The target is dihydroorotate dehydrogenase from Spermatophyta.

Target sequence: MDETLEYVYRISTAKEWDELQKNGSTFGGDLDKTTGCFHLSKLDQVKATLENFFRGREDLYLLQIDTKKLGDGLVYESVDDTNFFPHFYGPSRSFSPLPLDAVSKAEKLSLLEGQLSCSLLK

Starting antibody Fv, numbered sequentially along each chain: VH: QVQLVQSGAEVKKPGASVKVSCKASGYSLNVRLIHWVRQAPGQGLEWMGRIILEEGETKYAPRLQDRVTMTRDTSTSTVYMELSSLRSEDTAVYYCARLRPPYSDYWGQGTTVTVSS VL: DVVMTQSPLSLPVTLGQPASISCKSSQSLFNYEGFVFLNWFQQRPGQSPRRLIYEVSKRASGVPDRFSGSGSGTDFTLKISRVEAEDVGVYYCMQIFHLPRTFGQGTRLEIK

All structures and binding outcomes here are computed predictions, not experimental measurements.

## Mutant 1

E to L at position L:33 and R to K at position L:101 give a large predicted loss (H: and L: mark the heavy and light chains; target residues are unprefixed). In the parent, L:E33 hydrogen-bonds to H39 and H87, while L:R101 pairs with D30 and hydrogen-bonds to T34. Leucine cannot replace the histidine bonds, a plausible cause, although the mutant yields no reliable complex.

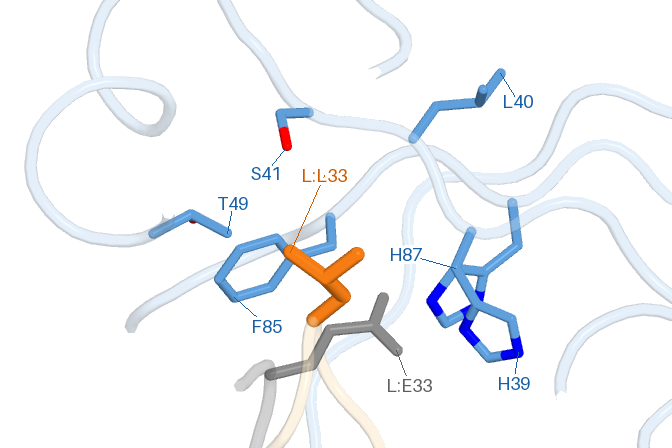
E to L at position L:33 near H39, F85 and H87, with the old side chain gray, the new orange and target residues blue. Here and below, any dashes link polar atoms that lie close in one sampled model; the text goes by what most predictions agree on, which may be fewer bonds.

## Mutant 2

Combining Y to Q at position L:32 with G to K at position L:34 brings a steep predicted loss. L:Y32 originally rests against T49, F53 and F85, and L:G34 grazes V79. Glutamine may be too polar, or lysine too bulky, but the new placement is uncertain.

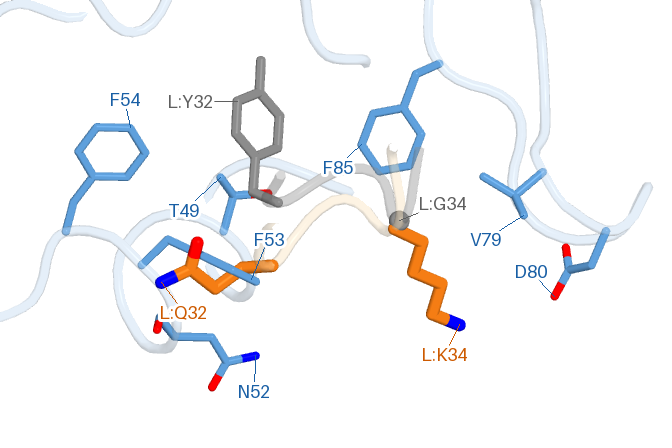
L:Q32 and L:K34 overlaid on the parent's pose near F53, V79 and F85.

## Mutant 3

With Y to F at position L:32 and E to Y at position L:33, the predicted loss is large. No dependable pose emerges. The first mutation removes only a hydroxyl, whereas the second replaces the histidine-binding carboxylate with a bulky ring; either could contribute.

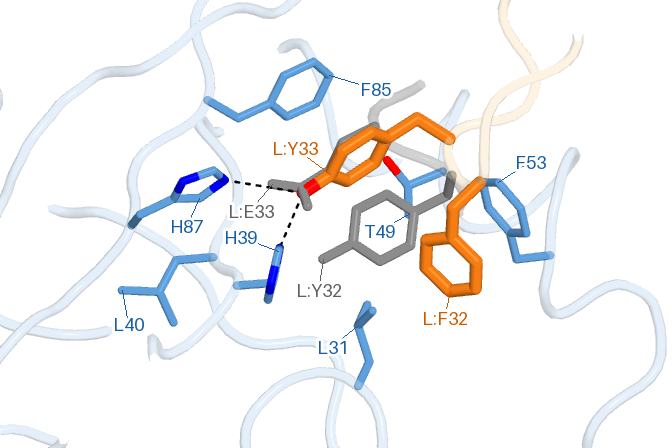
L:F32 and L:Y33 near H39, F53 and H87.

## Mutant 4

Y to L at position H:103 and Y to F at position L:32 produce a major predicted loss. Leucine cannot reproduce the hydrogen bonds from H:Y103 to the backbone of R93 and S94. This may matter, but the mutant's contacts are unresolved.

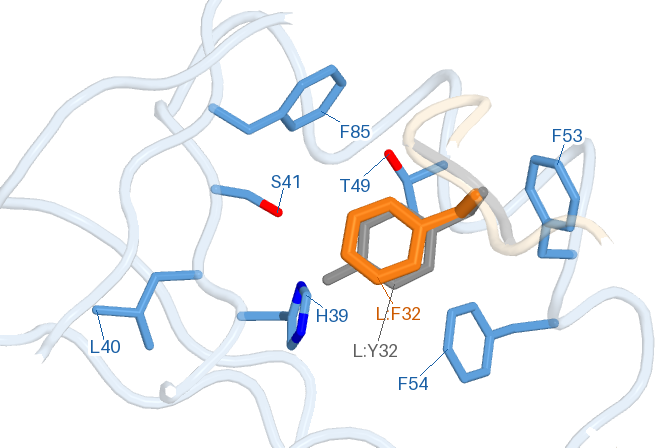
L:F32 near T49, F53 and F85.

## Mutant 5

For Y to L at position L:32 with G to R at position L:34, a large loss is predicted, without a trustworthy pose. As in mutant 2, a long cation replaces the glycine beside V79, possibly crowding or straining the loop.

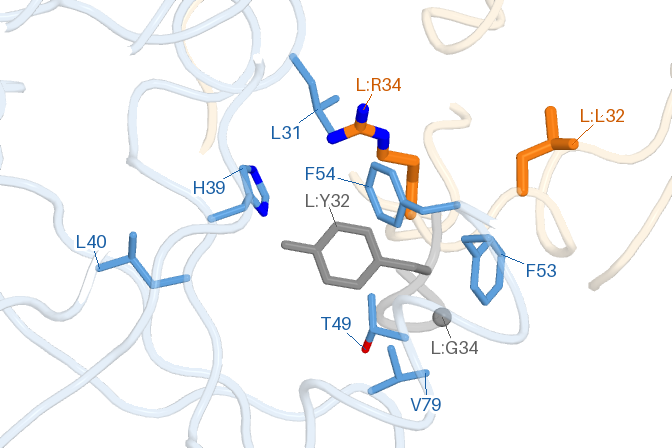
L:L32 and L:R34 overlaid on the parent's pose near T49, F53 and V79.

## Mutant 6

F to Y at position L:35 and R to S at position L:101 yield a predicted gain, and both carry forward. The ring at L:35 retains V79 and H87 but leaves E77 and S78. Serine gives up the bonds to D30 and T34, while H:R100 acquires a hydrogen bond to the R93 backbone. These contacts do not readily explain the gain.

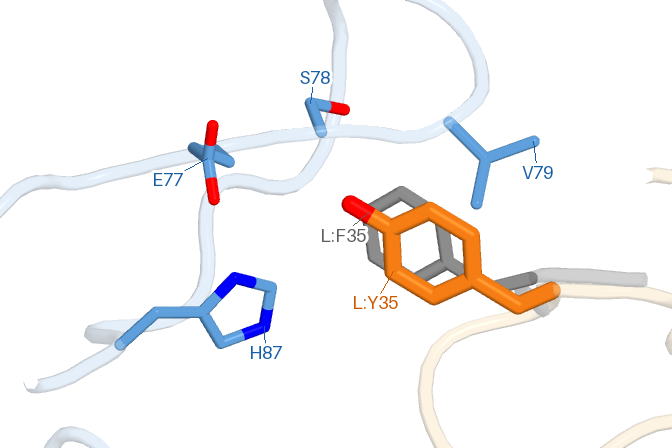
L:Y35 near E77, S78, V79 and H87.

## Mutant 7

Pairing L to Y at position H:99 with E to D at position L:33 results in a predicted loss. H:L99 only brushes T34, and tyrosine finds no stable partner. L:D33 preserves the histidine hydrogen bonds but packs only against F85, suggesting that glutamate's extra reach is useful.

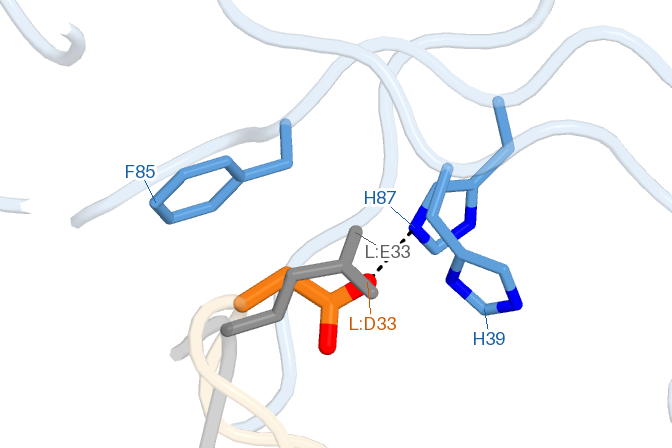
L:D33 near H39, F85 and H87.

## Mutant 8

N to L at position L:31 and E to M at position L:33 lead to a predicted loss. The pose shifts, and L:31 moves from target L31 to V79. Methionine lies against H39, L40, T49 and F85, but bonds to H87 only through its backbone. L:Y32 loses T49 and F85, perhaps displaced by its new neighbor.

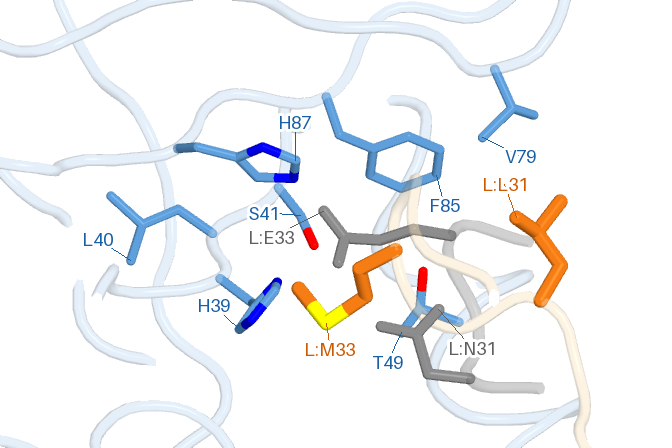
L:L31 and L:M33 near H39, V79, F85 and H87.

## Mutant 9

After Y to K at position L:35 and F to L at position L:37, the predicted loss is severe. L:K35 keeps V79 but loses H87; L:L37 keeps T35 but loses L31. Broad aromatic rings probably span these surfaces better.

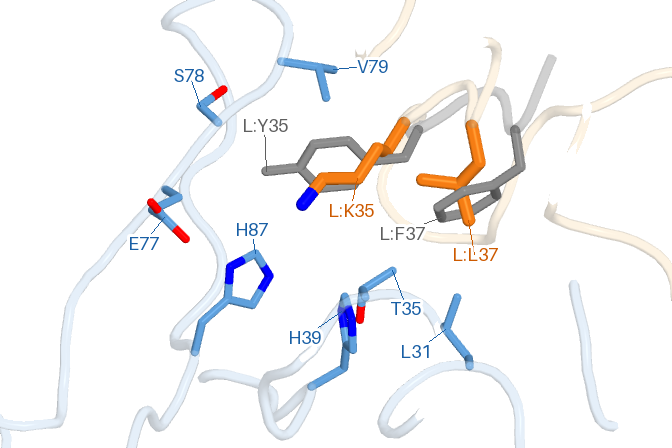
L:K35 and L:L37 near target L31, T35, V79 and H87.

## Mutant 10

I to D at position H:52 and S to P at position H:104 give a predicted gain and define the new parent. Aspartate maintains isoleucine's packing against K33 and adds a salt bridge, joining H:E55 and H:E57 around that lysine. Neither residue at H:104 holds a target contact, although proline may stiffen the loop, where H:R100 gains packing against T35 and G36.

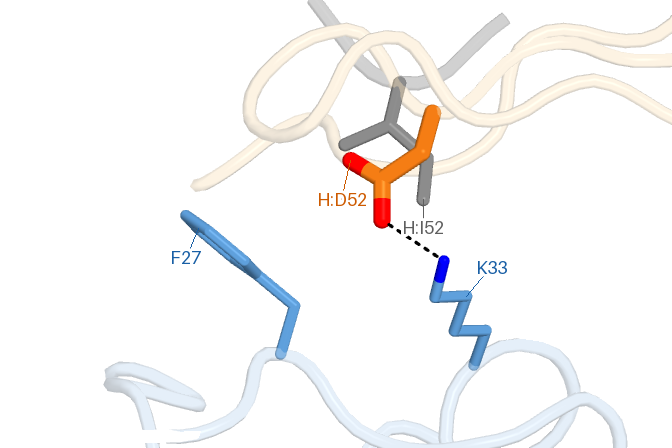
H:D52 near F27 and K33.

## Mutant 11

Introducing R to H at position H:32 and Y to K at position L:35 causes a predicted loss. Histidine still touches F27 and F95 but lacks arginine's hydrogen bonds to their backbones, and L:K35 again forfeits H87. These costs apparently outweigh removing a positive charge near K33.

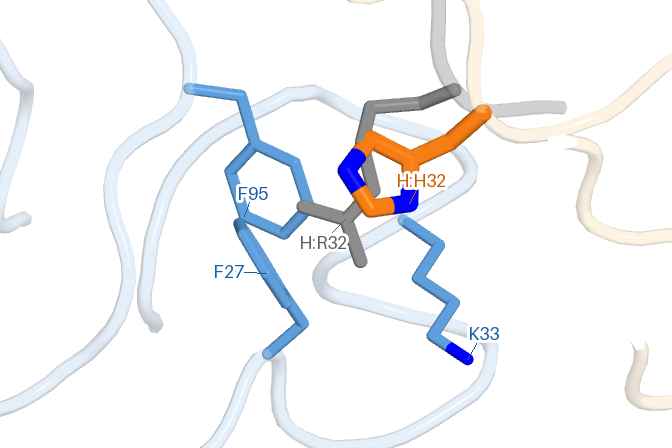
H:H32 near F27, K33 and F95.

## Mutant 12

For E to D at position H:55 with Y to V at position L:32, a gain is predicted, and both are retained. H:D55 keeps F27 and the K33 salt bridge while avoiding the like charge of E19. Valine contacts L31 and F53, relinquishing T49, F54 and F85, as L:Y35 exchanges H87 for T35 and H39. Reduced repulsion, loop repacking or both may be responsible.

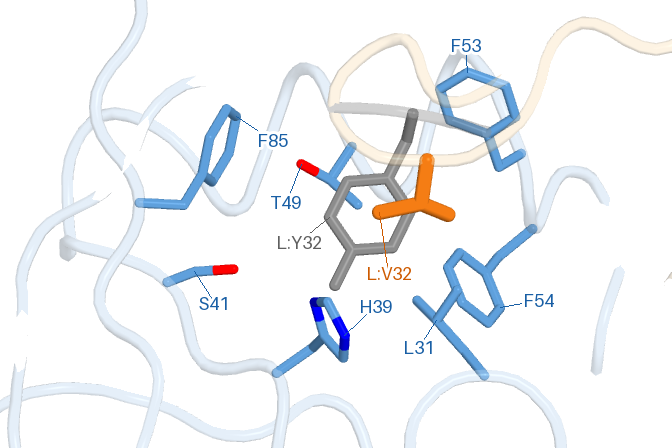
L:V32 near target L31, F53 and F85.

## Mutant 13

E to Q at position H:54 and F to L at position L:97 incur a large predicted loss. Glutamine preserves the F27 contact, whereas leucine loses the ring's packing against D30 and L31. H:R100 also leaves T34 and T35. The missing ring is a likely cause, though the charge change is not excluded.

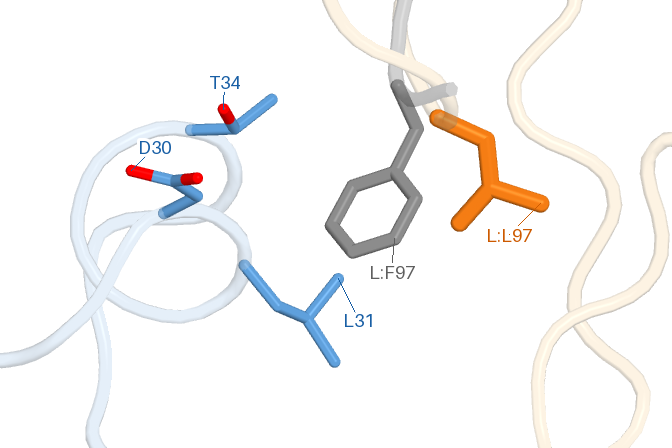
L:L97 near target D30, L31 and T34.

## Mutant 14

With F to P at position L:30 and N to D at position L:31, a sharp loss is predicted. Both original residues merely skim F53, so direct contacts explain little. An altered loop shape might account for L:F97 losing D30 and L31.

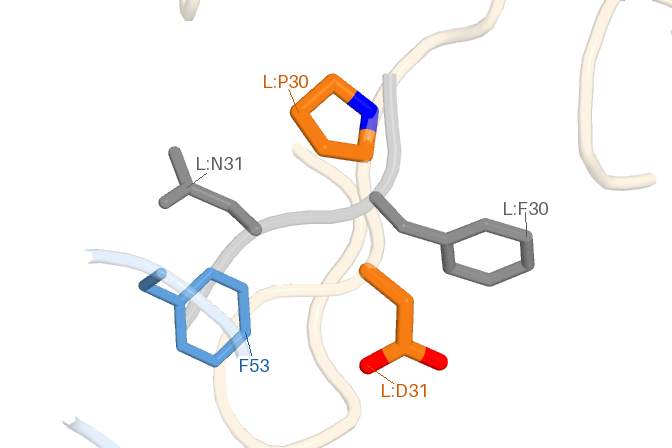
L:P30 and L:D31 near F53.

## Final design and interface preferences

Mutant 12 is the best overall, with a large predicted gain over the start. It carries H:D52, H:D55, H:P104, L:V32, L:Y35 and L:S101.

Final sequence: VH: QVQLVQSGAEVKKPGASVKVSCKASGYSLNVRLIHWVRQAPGQGLEWMGRIDLEDGETKYAPRLQDRVTMTRDTSTSTVYMELSSLRSEDTAVYYCARLRPPYPDYWGQGTTVTVSS VL: DVVMTQSPLSLPVTLGQPASISCKSSQSLFNVEGYVFLNWFQQRPGQSPRRLIYEVSKRASGVPDRFSGSGSGTDFTLKISRVEAEDVGVYYCMQIFHLPSTFGQGTRLEIK

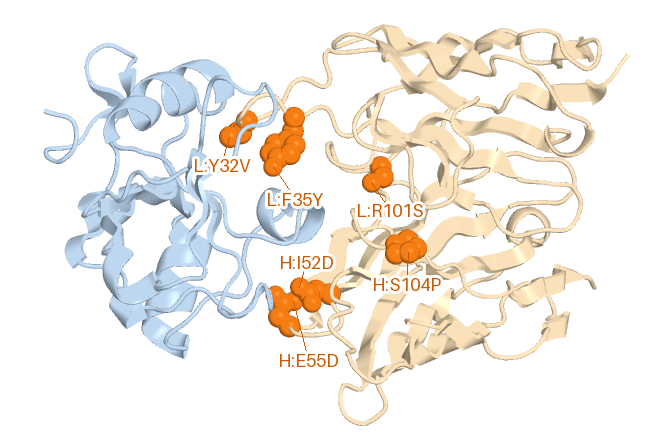
The final complex, with the target pale blue, the binder pale orange and side chains differing from the start as orange spheres.

Because mutations come in pairs, individual preferences are inferred. The predictions favor acidic residues at H:52, H:55 and H:57 around K33, arginine at H:32 against F27 and F95, and glutamate at L:33 reaching H39 and H87. H:R50 pairs with D30 and H:R100 covers T34 through G36, although neither is varied.

Aromatic side chains are favored at L:35 against V79, and at L:37 and L:97 around target L31, while the smaller valine suffices at L:32. The predictions argue against replacing those rings with lysine or leucine, shortening or neutralizing L:E33, placing long cations at L:34, or combining proline at L:30 with aspartate at L:31.